# Reshaping a minibinder for a metallo-beta-lactamase-like C-terminal domain

The target is a metallo-beta-lactamase-like C-terminal domain-containing protein from Rhodobacterales, or possibly one domain of it: MRLRQLIDNHHGALERLERHLDIPRTAAECFAPLFKREIGPQEYGLALVEAVAHLNHLHQTGRAVRRLNESGAWEFSRAG

The starting design is a minibinder of 77 residues: MEEFKKRLKKFAYEIILSYGGNFKEHAEVIANGLVDYILEDEEFSEEKDELLSVAIFILDEAAEEVESGEYEKLLNQ

Co-folded model of the target and the binder:
Amino acid sequence: MRLRQLIDNHHGALERLERHLDIPRTAAECFAPLFKREIGPQEYGLALVEAVAHLNHLHQTGRAVRRLNESGAWEFSRAG
Amino acid sequence: MEEFKKRLKKFAYEIILSYGGNFKEHAEVIANGLVDYILEDEEFSEEKDELLSVAIFILDEAAEEVESGEYEKLLNQ
């Protein structure tokens, strides 16, 4: 629950993430707007999964689009 | 239960594709993260070890389906 509590900022996390997607970014490049602190190796798996969940929410609600990059990974960008 | 596993597999595709790299070399880290996420997001009473076994199996299966391209049929319905 501790990492999720770091995200539970009222209004903040999804709006910060949406602004951060002003250029195409992978999930790993989205930790800064989501979390209040640096993510270490021990938290990396959870942080990645949390970032993916937030990006999927933006995508499902039409606030982000995604495309497959040349390395075979999704990059997300702001829809607007 | 079957519905849960279907949702988990779709999420697994999304995690693997968002990670980008050789998933098999990082499977344990991602599986532990997925279990922690499930336990935070849902009121699950299942033991953590059982959930980890399920997550590993689904992530392995999803990784193979991403490599083969089969994931597109399920994810892009």

The site centres on a target helix that presents Y44, L46, L48, V49, V52 and A53, a largely nonpolar surface. The binder covers it with F11, I15 and Y19 from helix 1 and with V29, I30, L34, D36 and Y37 from helix 2. Binder E14, L17 and L75 gather around the target's W74, which lies on a strand, while binder E40 and D41 meet the target's R4.

All structures and binding outcomes here are computer predictions, with outcomes reflecting how a model rates the interface. Each design is made from the running best, initially the starting sequence, and compared with it. Replacements are always in the binder.

## Helix 2 and its acidic end

The first design carries A27P, at a helix 2 position where alanine makes no lasting contact with the target. Predicted affinity falls. Proline makes no such contact either, but binder E14 and L75 both lose their packing against the target's W74. Proline lacks the amide hydrogen that a helix uses for bonding, so a distortion may be spreading through the fold.

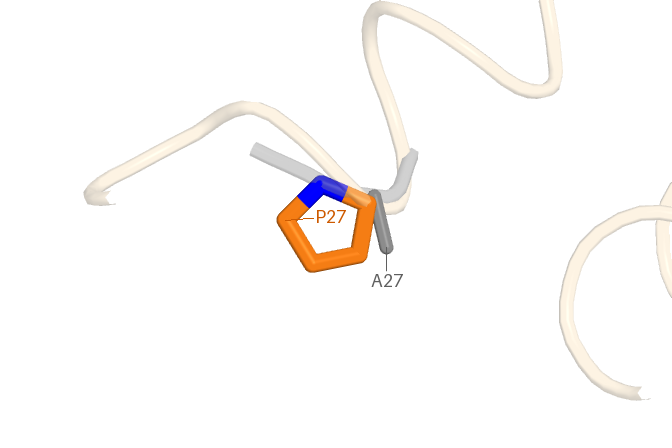
A27P, with the old side chain in gray and the new one in orange; target residues, blue in these close-ups, are too distant to appear here. Dashes in these pictures mark polar contacts in a single prediction; the discussion ignores those that don't recur across predictions.

Next come I30A, E40Y and D41E together. I30 rests on the target's L48, E40 lies against target R4 near the like-charged target E50, and D41 forms a salt bridge with that same arginine. The combination is expected to reduce affinity greatly, and the binder cannot be placed with confidence. Lost nonpolar bulk and disturbed charge pairing are both plausible causes.

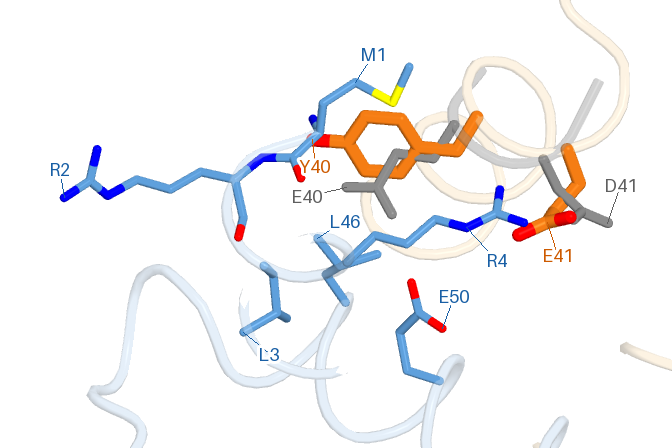
E40Y and D41E laid onto the earlier pose, near target R4, L46 and E50.

## The face against the target helix

I15W changes a helix 1 isoleucine that sits against the target's V49 and V52. Predicted affinity falls sharply, and no reliable binding arrangement emerges. Tryptophan is hydrophobic too, but its broad, rigid ring is probably too large for this space.

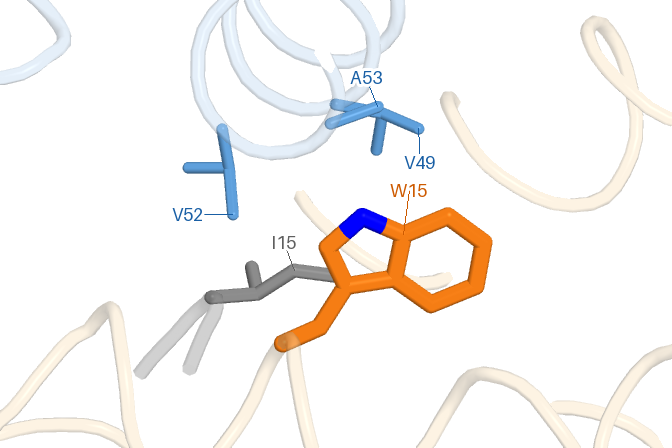
I15W beside target V49, V52 and A53.

I15R exchanges the same isoleucine, with its contacts to target V49 and V52, for arginine. A large fall in predicted affinity follows, again without a dependable model of the complex. Burying a charge against valines is usually costly. Taken with the tryptophan result, this suggests that position 15 needs a compact, nonpolar side chain.

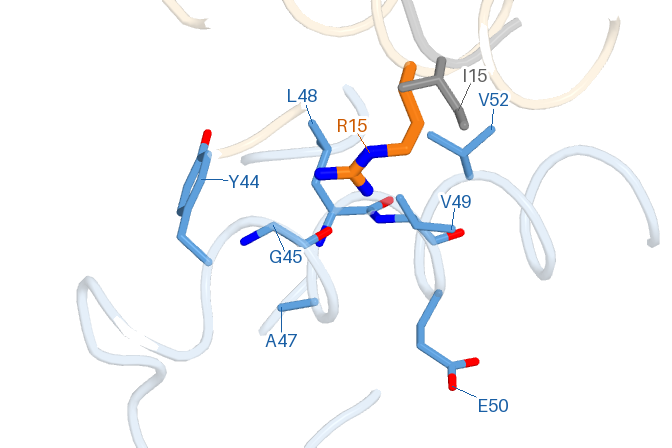
I15R overlaid on the earlier pose, with target L48, V49 and V52.

Another design combines Y19H, D36P and Y37L. On the target, Y19 touches Y44 and L48, D36 touches L46, and Y37 spans V49, E50 and A53. Predicted affinity falls steeply, and the binder's position becomes uncertain. Proline may disrupt helix 2, and both tyrosines give way to smaller residues, but these effects cannot be separated.

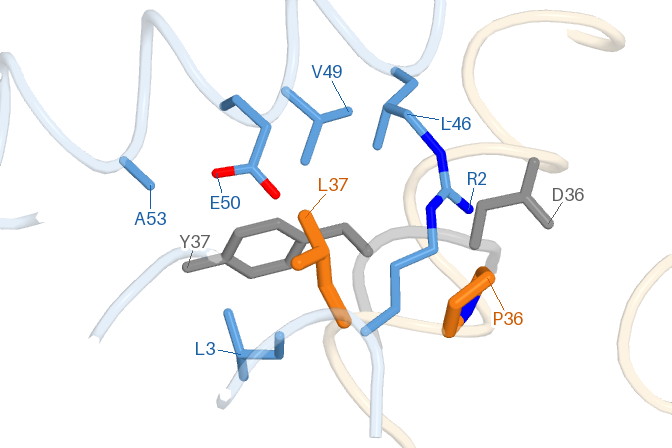
Y37L and D36P near target L46, V49, E50 and A53.

G33D adds a side chain in helix 2 where glycine only grazes the target's G45, L46 and V49. This replacement is expected to reduce affinity severely. No trustworthy complex is predicted. Glycine probably lets the helices approach closely, leaving a carboxylate neither room nor water. A residue can matter even when it makes little contact.

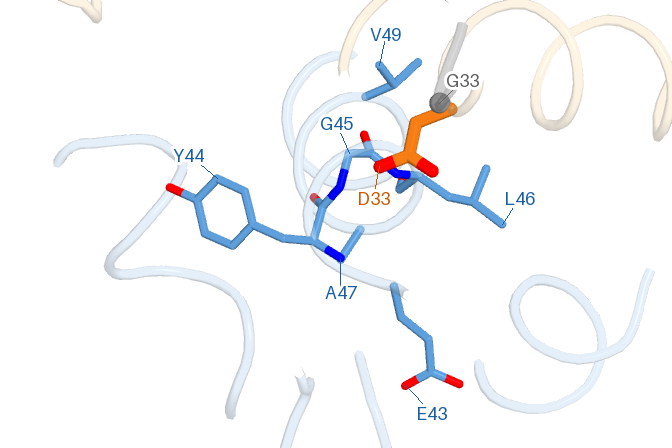
G33D superimposed on the earlier pose, beside target G45, L46 and V49.

F11W, D36N and L75D alter separate parts of the interface. F11 covers the target's V49, V52 and A53, D36 meets target L46, and L75 reaches target W74 from helix 4. Predicted affinity falls far below that of the running best, with no clear docking arrangement. Crowding at position 11 or a new charge beside the target's tryptophan could contribute.

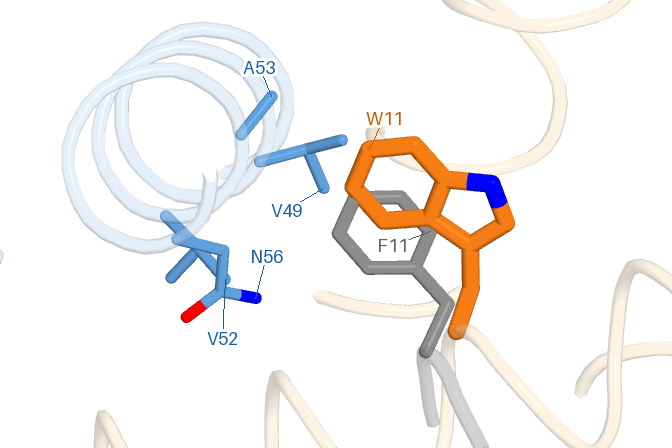
F11W with target V49, V52, A53 and N56.

The next set is E14R, V29D and G33Q. E14 hydrogen-bonds to the target's N56 and lies against target W74, V29 touches target Y44, and G33 skims the target helix. Together they are expected to reduce affinity substantially, and the new contacts cannot be established. Crowding at position 33 would agree with G33D, although either charge change may also matter.

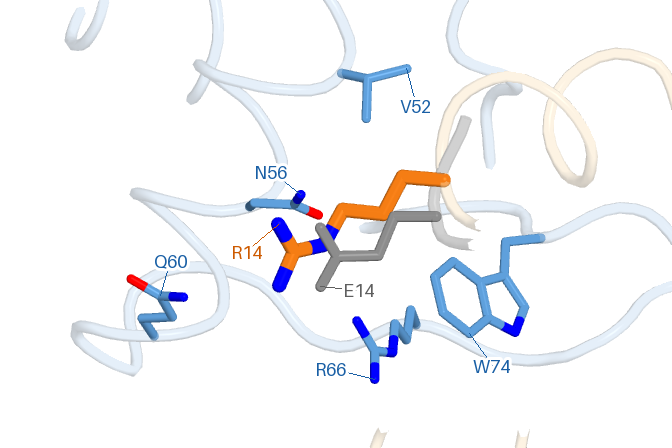
E14R laid onto the earlier pose, near target N56, R66 and W74.

## Helix 2 away from the contact face

A27I returns to the alanine that has no persistent partner on the target. Predicted affinity rises, and this design becomes the running best. Isoleucine also stays clear of the target, while binder I15 loses its packing on target V49 and binder E40 its packing on target R4. These contacts do not explain the gain. Isoleucine may settle the binder's own fold where proline would disturb it.

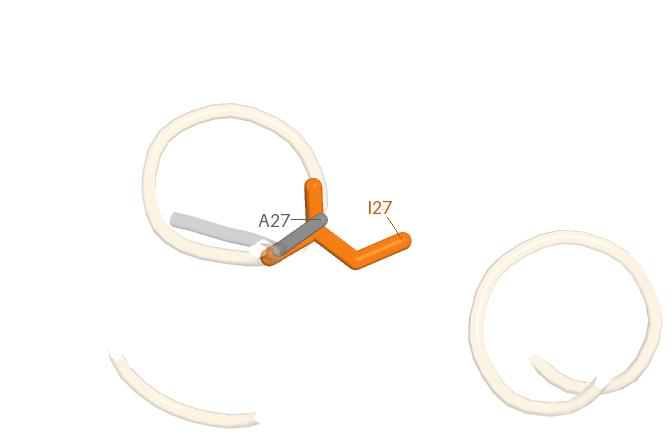
A27I, with no target residue near enough to draw.

## Helix 1, between target W74 and Y44

E14I removes the glutamate that hydrogen-bonds to the target's N56 and leans on target N56 and W74. The replacement is expected to enhance affinity, so it joins A27I in the running best. Isoleucine gives up the hydrogen bond, keeps both packing partners and also reaches target V52. Binder S18 gains contact with that valine as F11 loses it, and binder E40 again lies against target R4. An exposed hydrogen bond competes with water, so nonpolar cover for this patch is plausibly worth more.

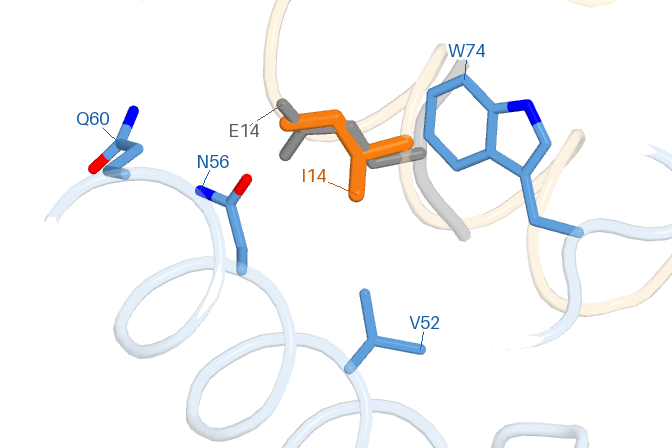
E14I among target V52, N56, Q60 and W74.

Y19E replaces the ring that rests on the target's Y44 and L48 with an acidic side chain. Here predicted affinity falls. Glutamate still touches target L48 and forms a hydrogen bond to target Y44, but no longer packs against that ring, and binder S18 parts from target V52. The new bond apparently does not repay the lost aromatic surface.

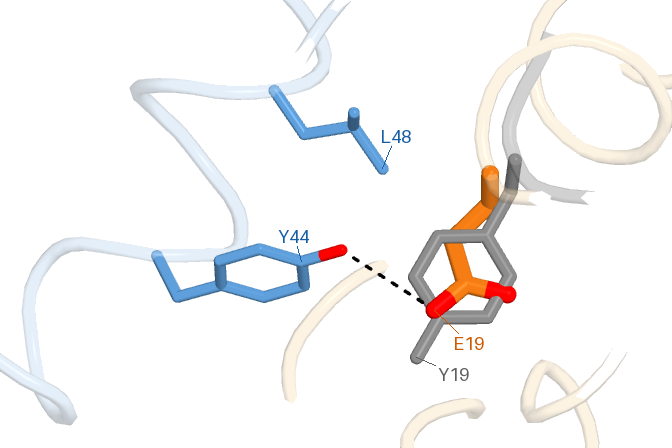
Y19E beside target Y44 and L48.

F11L, L17I and Y19S all lie in helix 1. F11 now contacts the target's V49 and A53, L17 holds target W74 through packing and a backbone-to-backbone hydrogen bond, and Y19 covers target Y44 and L48. The fall in predicted affinity is large. I17 preserves both interactions, but L11 and S19 only brush the target. Binder S18 also loses target V52, and binder E40 loses a salt bridge that it makes to target R4 in the running best. Removing the two rings is the likeliest cause, though neither replacement is isolated.

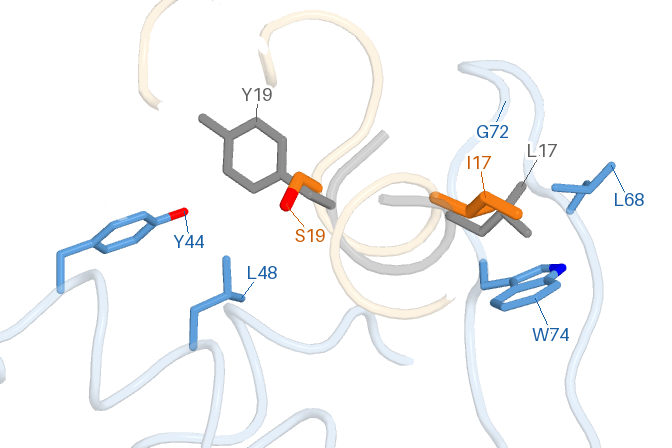
L17I and Y19S with target Y44, L48 and W74.

The following design carries I14E, L17S and E40Y. I14 touches the target's V52, N56 and W74, L17 also engages that tryptophan, and E40 pairs with target R4. Predicted affinity falls heavily, leaving no convincing placement for the binder. Restoring glutamate undoes an earlier gain, while serine offers less nonpolar surface and tyrosine cannot form a salt bridge, so all three may contribute.

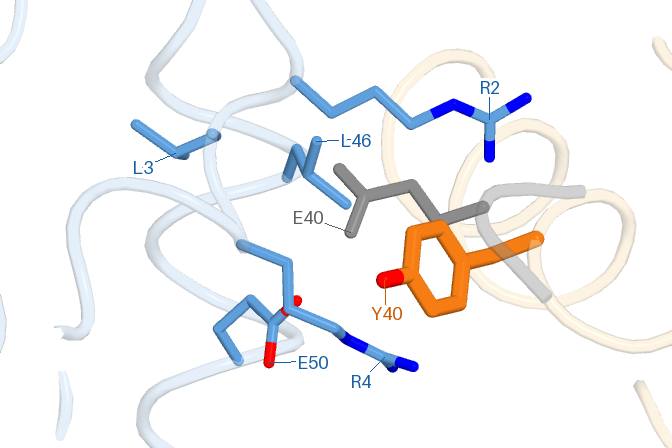
E40Y near target R4, L46 and E50.

## The scaffold behind the interface

E47S changes a binder loop, and V54I and I56L change helix 3. None of the original residues is in steady contact with the target. Predicted affinity rises, and all three replacements pass into the running best. The new residues make no steady contact either, so the interface offers no explanation. An effect on the binder's internal packing or loop shape is possible, but no single replacement can take the credit.

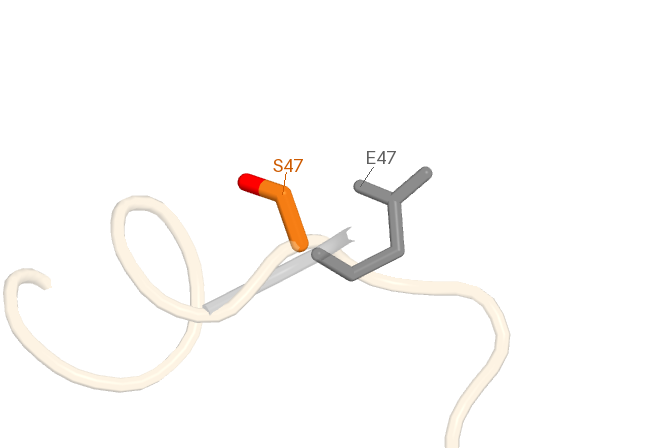
E47S, with no target residue within drawing range.

## The aromatic contacts and their surroundings

Y19Q puts a neutral amide in place of the tyrosine lying on the target's Y44 and L48. It is expected to reduce affinity. Like glutamate, glutamine keeps contact with target L48 and trades packing on target Y44 for a hydrogen bond. Binder F11 takes over from S18 at target V52, and binder V29 gains contact with target Y44. Because a neutral side chain also fares worse, the missing ring is a likelier explanation than charge alone.

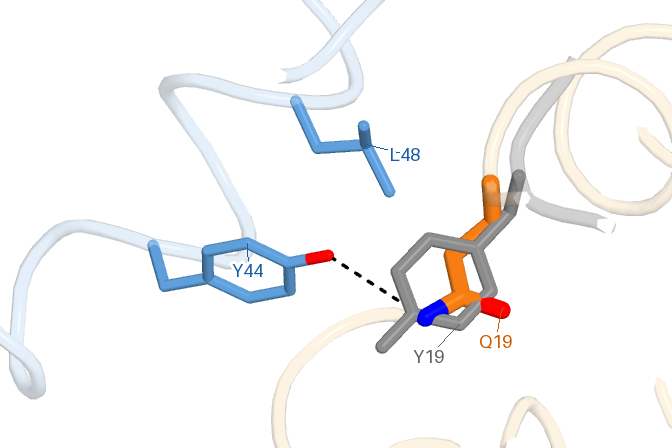
Y19Q beside target Y44 and L48.

E72K reverses a charge on helix 4, where glutamate has no regular contact with the target. Predicted affinity is essentially unchanged, and the running best keeps E72. Lysine finds no target partner either, which suggests that the sign of this charge matters little to the interface.

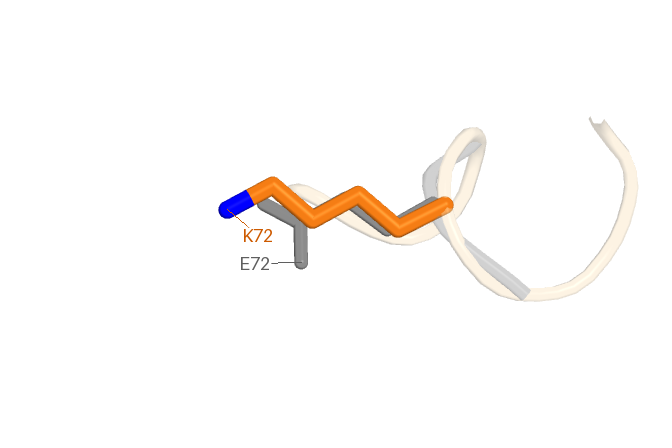
E72K, with no target residue close enough to show.

F11V, G20A and L75I arrive together. F11 lies on the target's V49 and A53, the loop residue G20 lightly touches target G72 and A73, and L75 meets target W74. Predicted affinity falls sharply. Neither V11 nor I75 maintains a target contact, and binder I15 loses target V52. New contacts form between A20 and target T26, V29 and target Y44, and Y37 and target L46, but they seem a poor exchange for the lost hydrophobic packing.

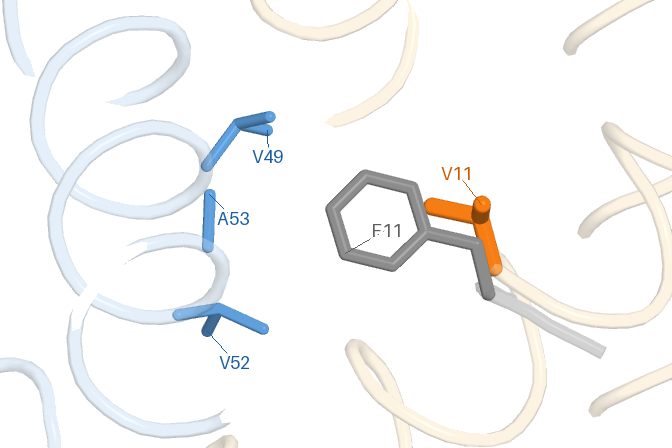
F11V with target V49, V52 and A53.

Y37F removes the hydroxyl from the helix 2 tyrosine that spans the target's V49, E50 and A53. Predicted affinity holds about level, so Y37 stays. Phenylalanine touches the same residues, implying that the ring does the work and the hydroxyl adds little.

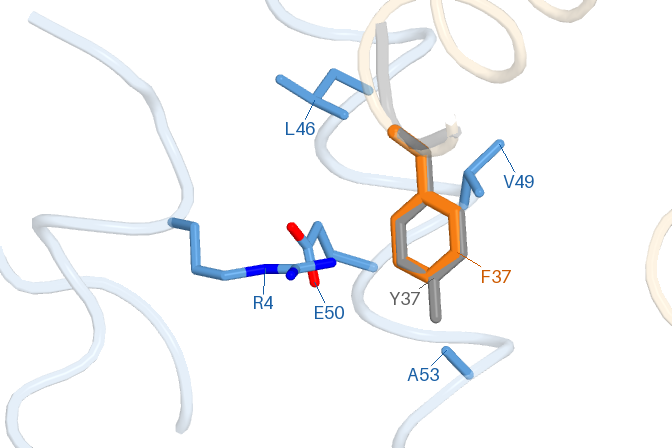
Y37F near target V49, E50 and A53.

I14K is combined with N22D in a loop and E65D in helix 3. In the running best, I14 contacts the target's N56 and W74, while N22 and E65 have no stable target partners. This set is expected to reduce affinity and is not carried forward. Lysine keeps the same neighbours, both aspartates stay off the target, and binder F11 regains target V52, so the contacts do not account for the fall. A nonpolar preference at position 14 would fit E14I, but the other replacements may share responsibility.

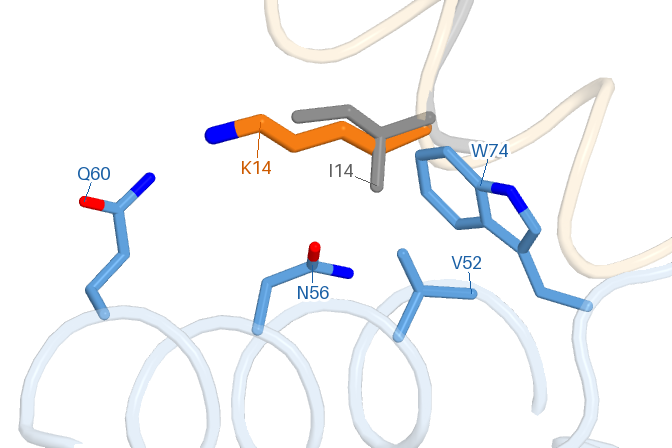
I14K among target V52, N56, Q60 and W74.

## The interface as a whole

The best design overall carries E14I, A27I, E47S, V54I and I56L. Its predicted affinity is far above that of the start, and its interface is modelled with confidence.

Its sequence is: MEEFKKRLKKFAYIIILSYGGNFKEHIEVIANGLVDYILEDEEFSESKDELLSIALFILDEAAEEVESGEYEKLLNQ

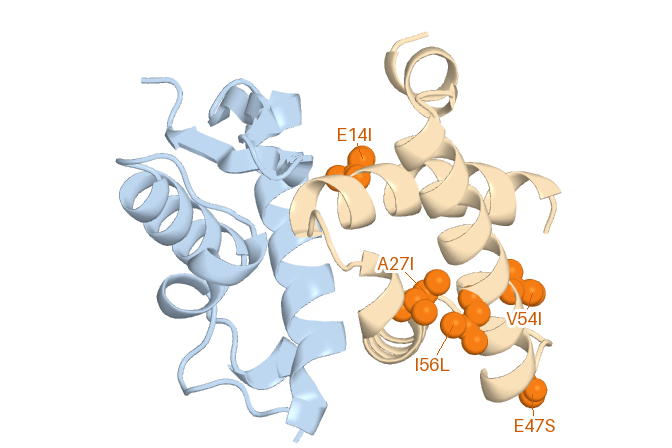
The final complex, with the target in pale blue, the binder in pale orange and side chains that differ from the start as orange spheres.

The predictions favor a close, nonpolar fit to the target helix around L48, V49, V52 and A53. On the binder, that means a compact hydrophobic residue at 15, glycine at 33, tyrosine over glutamate or glutamine at 19, and an aromatic ring at 37, with or without its hydroxyl. F11, I30 and L34 complete this surface, although the first two are changed only in combinations and the last is untested.

Around the target's W74, the predictions favor isoleucine over glutamate at binder position 14, alongside the packing of L17 and L75 and the backbone hydrogen bond from position 17. Acidic residues at binder positions 40 and 41 pair with the target's R4 and appear worth keeping, again on evidence from combined replacements. Positions outside the interface also deserve attention, since most of the retained replacements lie there.

The changes to avoid, as modelled, are proline in helix 2, a very bulky or charged residue at 15, an added polar side chain at 33, and the sacrifice of aromatic packing for a hydrogen bond at 19.